# Editing an antibody Fv against a DUF488 domain-containing protein

The target was a DUF488 domain-containing protein, of which this sequence may represent a single domain. Its site was formed mainly by helices and loops, mixing charged side chains with aromatic and aliphatic ones.

Target sequence: MFKIKRVYDTPSKDDGFRVLVDRIWPRGLSKETARIDLWLREIAPSAGLRKWFGHDPAKWPTFKTRYEKELDSKSALIEELLTLEKNYGIVTLVYGARDTEHNNAVVLKEYLETRKKGRSLNNCSSH

Starting Fv: VH: QVQLVQSGAEVKKPGASVKVSCKASGYTFTDYIMSWVRQAPGQGLEWMGVIWTDGDTDYAQKLQGRVTMTTDTSTSTAYMELRSLRSDDTAVYYCARLWISTMDVWGQGTTVTVSS VL: DIQMTQSPSSLSASVGDRVTITCRASEDVIKQLSWYQQKPGKAPKLLIYAASRLHTGVPSRFSGSGSGTDFTLTISSLQPEDFATYYCQQSFLTRTFGQGTKLEIK

Folding the sequences together gives this model.
């Protein structure tokens, strides 16, 4: 199961394996308080895309499309997140943005759920 | 098969520059971040920096201002240039592909010798 | 700058022994810790990522544990091909290596 949670919200045991999916560490938050298990900076939107978006809701449809295209080039990271979800049962994608509806974790969760269905239907083997 | 092949050994004088190439094959070059690591004779591994797939770079603080990492996506090649060479820059230089913040595939290494 | 300190610096062991190598970070690196094996004249080889996850193709006698500042690599039953130098690396923000642990045949 994939969940999303804002990094400034209180961590819970129900969060499972907590993965920070932002490129920059959250301001004013200690590692001890954040309780992040893995900081996967490589899955975050590119610096150019993040700066262009600037959390502007008017740019959301374009941001979503562009970030999905970036994720198409990150299949190895997507496969590892799917493996983590299988192994830990719950993986929470943690993000810093104040907008809970228009952020990278929302896009990434939807992307992972789509690939999870595709992976379960395909005879996908790796070396 | 995934492979990183580096340019040949180099001998340089102090104050010169060196540019090491790393040609990737067997995978989609633009899907992975590239890292550079060096190892002085008889010493441990020293991380030098990374170049992100978007061209952004993070360098080790010790090397900031002396190192430049670039890529040429048309040839699937990464480059590392180290300027103002000193004798303590003598090392084997490795490129390594990043996967989950770690280096899963390494080049064969390039020996750079800096001597007067 | 996060410093990584390995212990011991070198160790002698026999085939079949259980070997433990530790790595300490100067500050909290969460689980952003990996282990590498290097043989003389060769590039390093990834063993463990995310503190405890075994890389594909690595024998199950290797295991990793820890979080925060203290980490352990364990080889449950040493084999002849395991004599090498082992490095930990943190990848929280930068990527610094430990100084290495040389594992020699006794």
């Amino acid at each position: 199961m994939f969940k999303i949670k804002r990094v400034y919200d209180t961590p819970s045991k129900d969060d499972g394996f907590r993965v920070l999916v932002d490129r920059i560490w959250p301001r004013g938050l200690s590692k001890e308080t954040a309780r992040i298990d893995l900081w996967l900076r490589e899955i975050a939107p590119s610096a150019g895309l993040r700066k262009w978006f600037g959390h502007d809701p008017a740019k959301w449809p374009t941001f979503k499309t562009r970030y999905e295209k970036e994720l198409d080039s990150k299949s190895a990271l997507i496969e590892e997140l799917l493996t983590l979800e299988k192994n830990y049962g719950i993986v929470t994608l943690v993000y810093g943005a104040r907008d809970t509806e228009h952020n990278n974790a929302v896009v990434l969760k939807e992307y992972l759920e789509t690939r999870k269905k595709g992976r379960s239907l395909n005879n996908c083997s790796s070396h | 098969q995934v492979q990183l092949v580096q340019s040949g050994a180099e001998v340089k004088k102090p104050g010169a520059s060196v540019k090491v190439s790393c040609k990737a094959s067997g995978y989609t070059f633009t899907d992975y971040i590239m890292s550079w690591v060096r190892q002085a004779p008889g010493q441990g591994l020293e991380w030098m920096g990374v170049i992100w797939t978007d061209g952004d770079t993070d360098y080790a603080q010790k090397l900031q201002g002396r190192v430049t990492m670039t890529t040429d996506t048309s040839t699937s090649t990464a480059y590392m240039e180290l300027r103002s060479l000193r004798s303590d820059d003598t090392a084997v230089y490795y490129c390594a592909r990043l996967w989950i913040s770690t280096m899963d595939v390494w080049g064969q290494g390039t020996t750079v010798t800096v001597s007067s | 700058d996060i410093q990584m300190t390995q212990s011991p610096s070198s160790l002698s062991a026999s085939v079949g022994d259980r070997v433990t190598i530790t790595c300490r970070a100067s500050e909290d690196v969460i689980k952003q810790l990996s282990w590498y094996q290097q043989k003389p004249g060769k590039a390093p080889k990834l063993l463990i990522y995310a503190a405890s996850r075994l890389h594909t193709g690595v024998p199950s006698r290797f295991s990793g544990s820890g979080s925060g500042t203290d980490f352990t690599l364990t080889i449950s039953s040493l084999q002849p091909e395991d004599f090498a130098t082992y490095y930990c690396q943190q990848s929280f923000l930068t990527r610094t290596f430990g100084q290495g642990t040389k594992l020699e045949i006794k």

All structures and binding outcomes here are predictions, with no measured affinities behind them. H: and L: mark the binder's heavy and light chains, each numbered sequentially, and unprefixed residues belong to the target. Each design was made from and compared with the baseline, the best design up to that point.

Initially, the heavy chain lay against R23, E42 and the helix bearing S73, A76 and E80. The light chain covered K31 and the I36–R41 stretch, and also reached E80.

## Design 1

With H:W99F in CDR-H3 and L:I30L and L:Q32N in CDR-L1, predicted binding was improved. The smaller ring at H:99 moved from E80 to A76, L:L30 exchanged L38 for W25, and the shorter amide at L:32 kept its hydrogen bond to the W39 backbone. Nearby, L:K31 traded its D37 salt bridge for a backbone hydrogen bond and contact with F17. A closer fit may explain the gain, though no edit was isolated. This became the baseline.

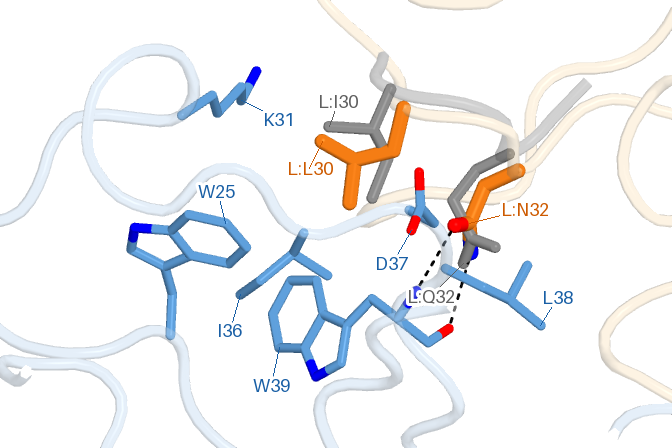
L:I30L and L:Q32N near W25, K31 and I36–W39, with old side chains gray, new ones orange and target residues blue. In every panel, a dashed line is a polar contact in that particular model; the description keeps to bonds found in a majority of the models.

## Design 2

The CDR-H3 pair H:F99W and H:I100K scored below the baseline. Tryptophan still rested against A76. Lysine formed a salt bridge with E80 but lost isoleucine's contacts with L40 and L77, suggesting that a charge may be poorly suited beside these leucines.

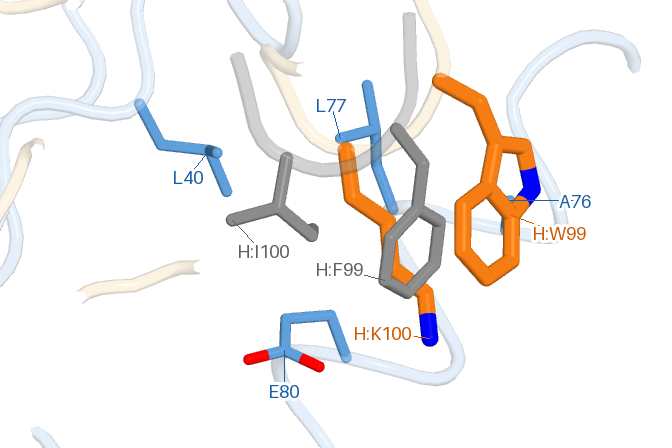
H:I100K and H:F99W with L40, A76, L77 and E80.

## Design 3

Combining H:D56E in CDR-H2 with H:I100V in CDR-H3 gave stronger predicted binding. The longer acid kept its salt bridge to R23 while also pairing with K51 and touching A47. Valine retained E80 but withdrew from L40 and L77. The glutamate's reach is a plausible source of the gain, although the edits were not separated. Both were carried into the new baseline.

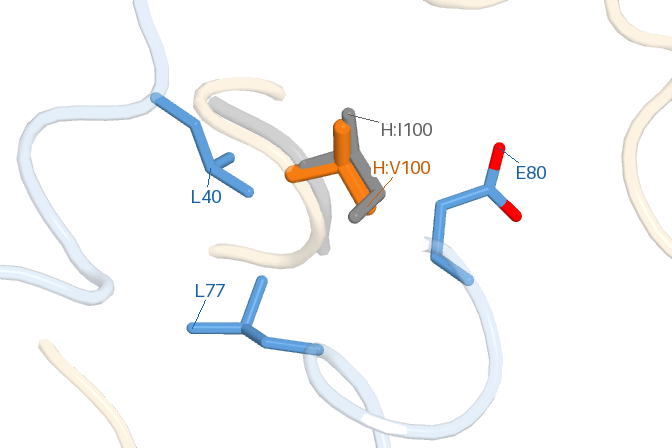
H:I100V with L40, L77 and E80.

## Design 4

H:S101Q, L:K31D and L:L93Q greatly reduced predicted binding. In CDR-H3, glutamine still hydrogen-bonded to E42, now through backbone atoms, while H:I33 lost contact with that residue. In CDR-L3, L:Q93 left W39. L:D31 kept its backbone bond to D37 but lost F17, and placing one acid beside another was probably unfavorable.

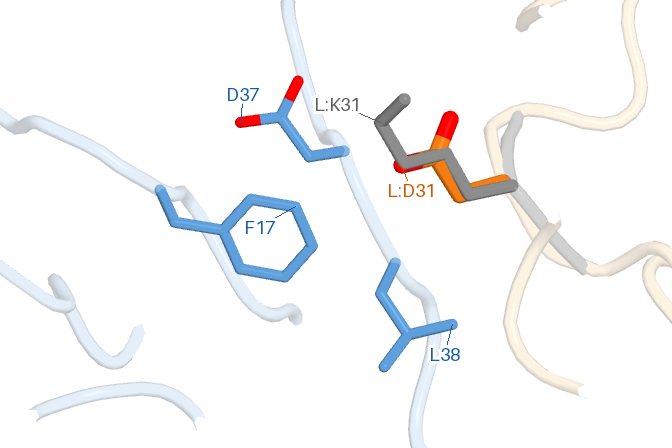
L:K31D with F17, D37 and L38.

## Design 5

Predicted binding was much weaker with H:S101D, L:R53L and L:L93V. Aspartate gave up serine's hydrogen bond to E42, an acid it would be expected to repel. In CDR-L2, leucine replaced the E80 salt bridge with nonpolar contact to L84. L:V93 only grazed W39, and H:D58 lost its salt bridge to R41. Poorer charge matching may account for the decline.

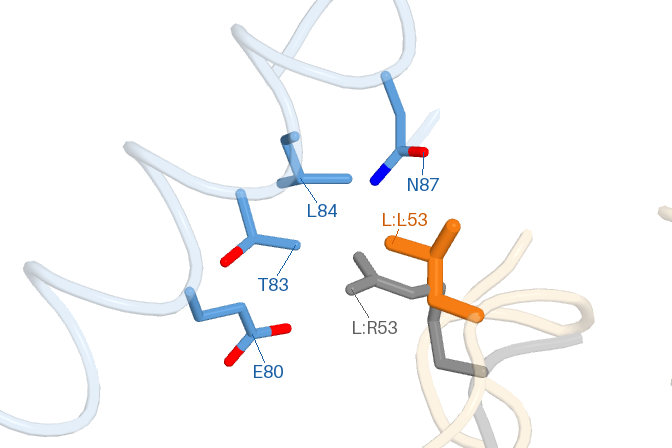
L:R53L with E80, T83, L84 and N87.

## Design 6

The design carrying H:I33F, L:L30R and L:K31Q scored far below the baseline. In CDR-H1, phenylalanine still touched E42, but CDR-L1 changed partners. L:R30 left K31 and I36 to pair with D37, close to the like-charged R35. L:Q31 exchanged F17 and D37 for a hydrogen bond to Y88, and L:N32 shifted its bond from the W39 backbone to that of D37. The new polar contacts apparently did not repay this displacement.

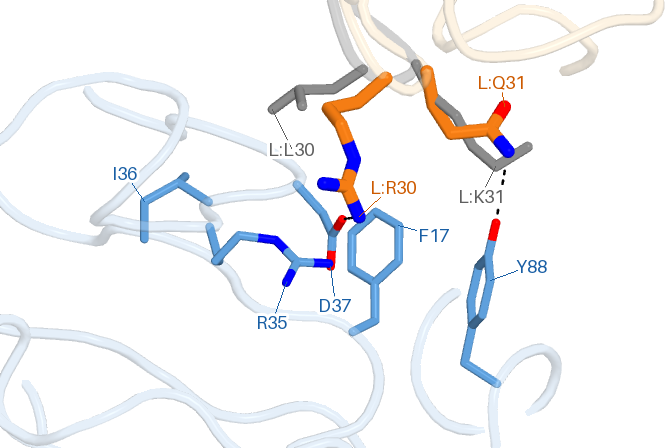
L:L30R and L:K31Q with F17, R35, I36, D37 and Y88, the old binder overlaid on the new pose.

## Design 7

H:D31Y, H:W52Y and L:L93M reduced predicted binding. In CDR-H1, H:Y31 touched S73 without the former hydrogen bond, and L:M93 scarcely reached W39. In CDR-H2, tryptophan had spanned R23, R41 and E42, whereas tyrosine only brushed the arginines. Neighboring H:D54 and H:E56 lost A47, and the latter also lost K51, so the broad indole may help seat this loop.

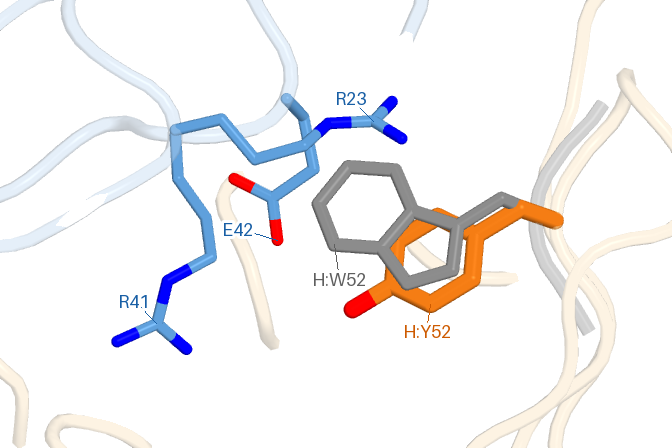
H:W52Y with R23, R41 and E42.

## Design 8

With L:H55D and L:L93G, predicted binding was essentially unchanged, and neither edit was kept. L:55, in CDR-L2, had no lasting target contact in either form. Glycine lost leucine's contact with W39 but made a backbone hydrogen bond to R41. The leucine side chain thus appeared dispensable, at least when that bond formed.

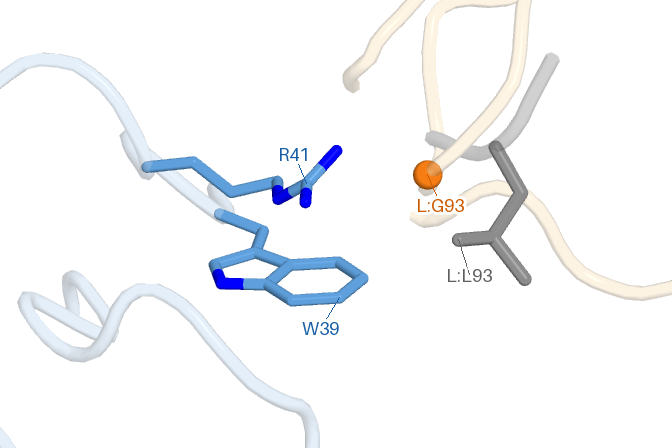
L:L93G with W39 and R41.

## Design 9

H:I33D, H:F99V and L:L93D were together predicted to bind far more weakly. Replacing isoleucine with an acid nearly abolished contact with the like-charged E42, and valine seemed too short to cover A76 as phenylalanine had. L:D93 left W39 and only skimmed R41, whose salt bridge with H:D58 disappeared. Any of these losses could have contributed.

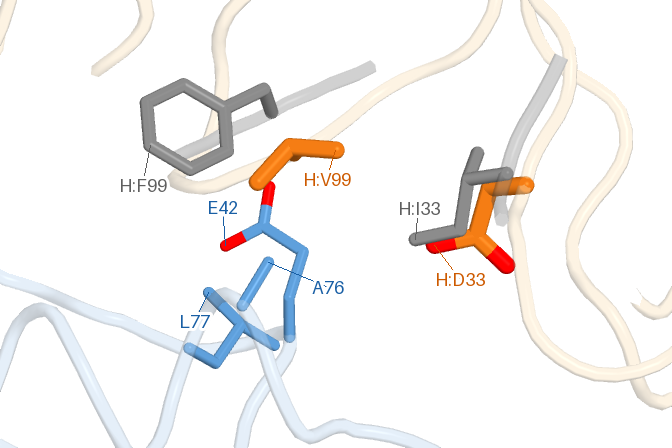
H:F99V and H:I33D with E42, A76 and L77.

## Design 10

Predicted binding was weaker after H:V100L, L:K31R and L:L93Q. Leucine reached L40 and L77 as well as E80, and arginine preserved lysine's contacts with F17 and D37. Glutamine again lost W39, but so had the tolerated glycine. The contacts did not clearly explain this result.

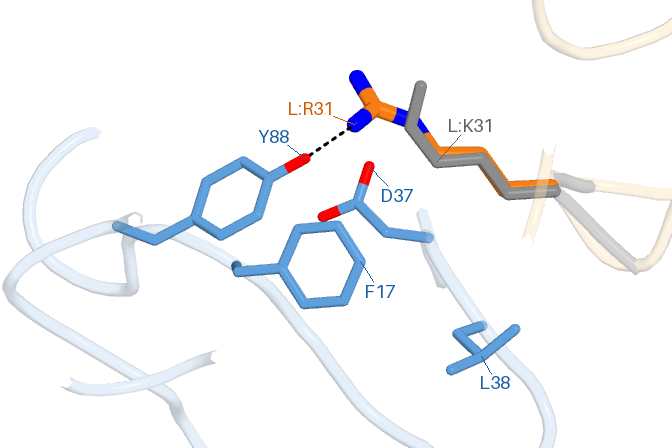
L:K31R with F17, D37, L38 and Y88.

## Design 11

H:D58E with L:H55D scored about level with the baseline, which was retained. The longer CDR-H2 acid maintained the R41 salt bridge but, unlike H:E56, found no further partner. L:D55 again stayed clear of the target. H:D31 lost its hydrogen bond to S73 at no evident cost.

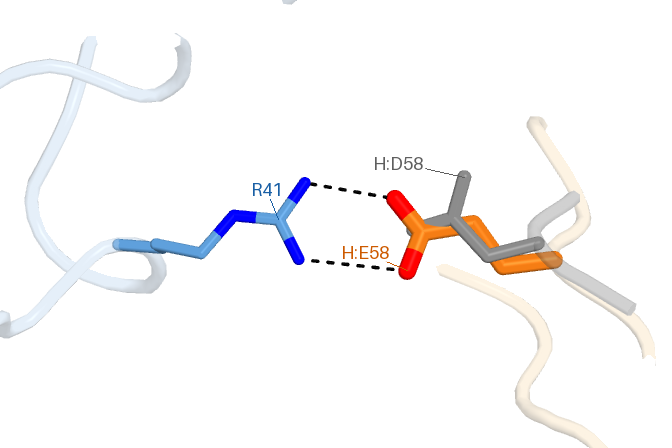
H:D58E with R41.

## Design 12

H:W52Q, L:N32I and L:F92L sharply reduced predicted binding. The complex could not be modelled reliably, so new contacts were unknown. The edits removed the indole against R23, R41 and E42, the amide bonded to the W39 backbone, and the CDR-L3 ring against W25, K31 and W39. Losing these together may have left too little to orient the Fv.

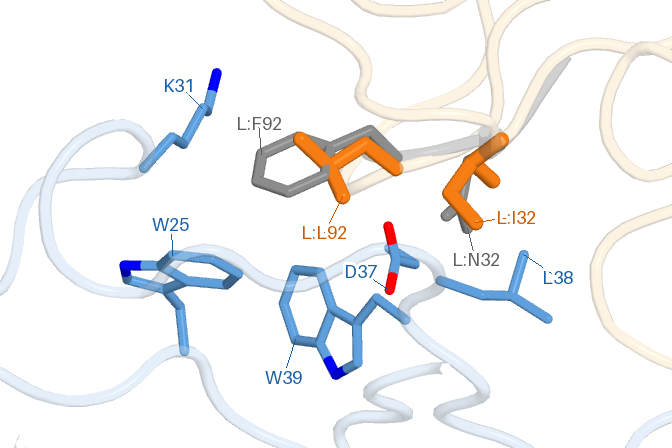
L:F92L and L:N32I with W25, K31 and D37–W39, the variant overlaid on the earlier design's pose.

## Design 13

The combination of H:D58S, H:L98Y and L:E27S scored below the baseline. H:98, in CDR-H3, remained marginal to E42. The serines removed salt bridges to R41 and, from CDR-L1, to K31, while H:E56 lost K51 and A47. These acids probably help by complementing the site's basic residues.

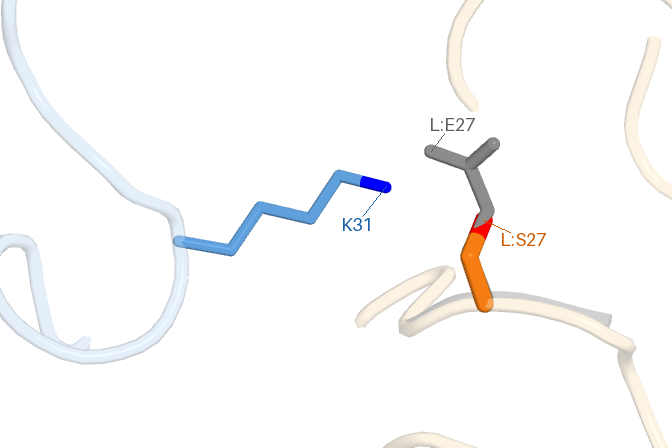
L:E27S with K31.

## Design 14

With H:D31E, L:N32D and L:R53K, predicted binding was much weaker. H:E31 touched S73 without hydrogen bonding. L:D32, lacking the amide's hydrogen donor, lost the W39 backbone bond, and adjacent L:K31 released F17 and D37. L:K53 kept a positive charge but not the E80 salt bridge, suggesting that arginine's reach or geometry matters there.

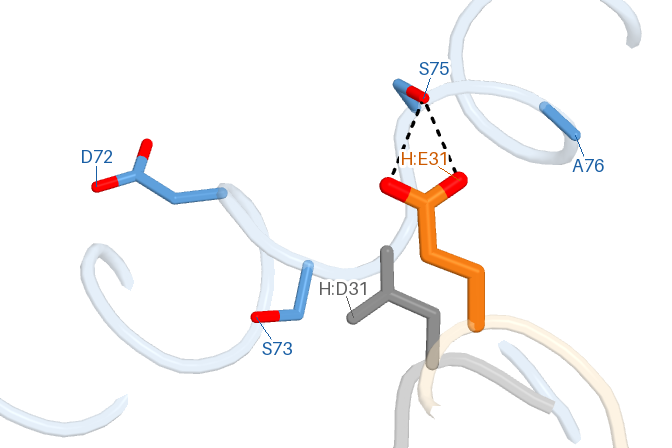
H:D31E with D72, S73, S75 and A76.

## Design 15

H:Y32W, H:F99L and H:S101R scored far below the baseline, and no dependable binding arrangement emerged. Previously, H:Y32 in CDR-H1 had grazed A76, H:F99 had rested against it, and H:S101 had hydrogen-bonded to E42. Arginine might complement E42 in charge yet be too bulky for serine's place, although this remained conjecture.

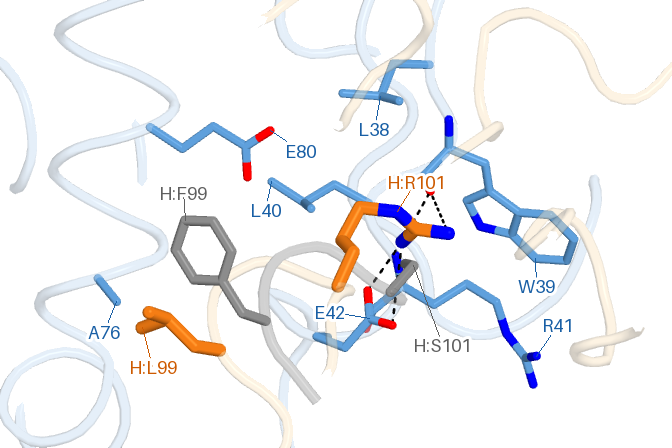
H:S101R and H:F99L with L38–E42, A76 and E80.

## The resulting Fv

Design 3 was the best overall, carrying H:D56E, H:W99F, H:I100V, L:I30L and L:Q32N. It was predicted to bind more tightly than the starting Fv, with a confidently modelled interface.

Final sequence: VH: QVQLVQSGAEVKKPGASVKVSCKASGYTFTDYIMSWVRQAPGQGLEWMGVIWTDGETDYAQKLQGRVTMTTDTSTSTAYMELRSLRSDDTAVYYCARLFVSTMDVWGQGTTVTVSS VL: DIQMTQSPSSLSASVGDRVTITCRASEDVLKNLSWYQQKPGKAPKLLIYAASRLHTGVPSRFSGSGSGTDFTLTISSLQPEDFATYYCQQSFLTRTFGQGTKLEIK

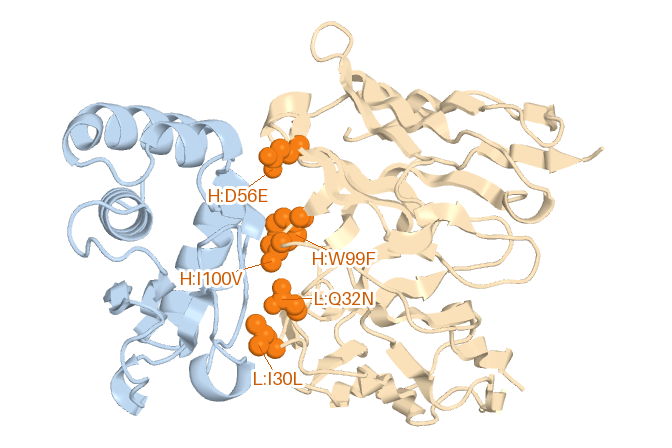
The final complex, with the target pale blue, the binder pale orange and side chains differing from the start as orange spheres.

## What the predictions favor

Because edits came in groups, preferences at single positions are inferences. The predictions favored acids facing the basic residues: H:D54 and H:E56 at R23, with the glutamate also reaching K51, either acid at H:58 for R41, and L:E27 at K31. The target's E80 was met by L:R53 and framework L:Y49, and E42 by L:R95 and the small hydroxyl side chain of H:S101.

Aromatic rings were retained at H:W52 against R23, R41 and E42, at H:F99 against A76, and at L:F92 against W25, K31 and W39. Aliphatic side chains suited H:33, H:100 and L:30. CDR-L1 fared best with L:K31 beside F17 and D37 and an amide at L:32 bonding to the W39 backbone. L:55 tolerated aspartate and L:93 glycine, without predicted gain.

The predictions argued against acids beside D37 or E42, long charged side chains at L:30 or H:100, bulk at H:101, and shrinking the retained rings. A new salt bridge or extra packing did not ensure stronger predicted binding, particularly when established contacts were displaced.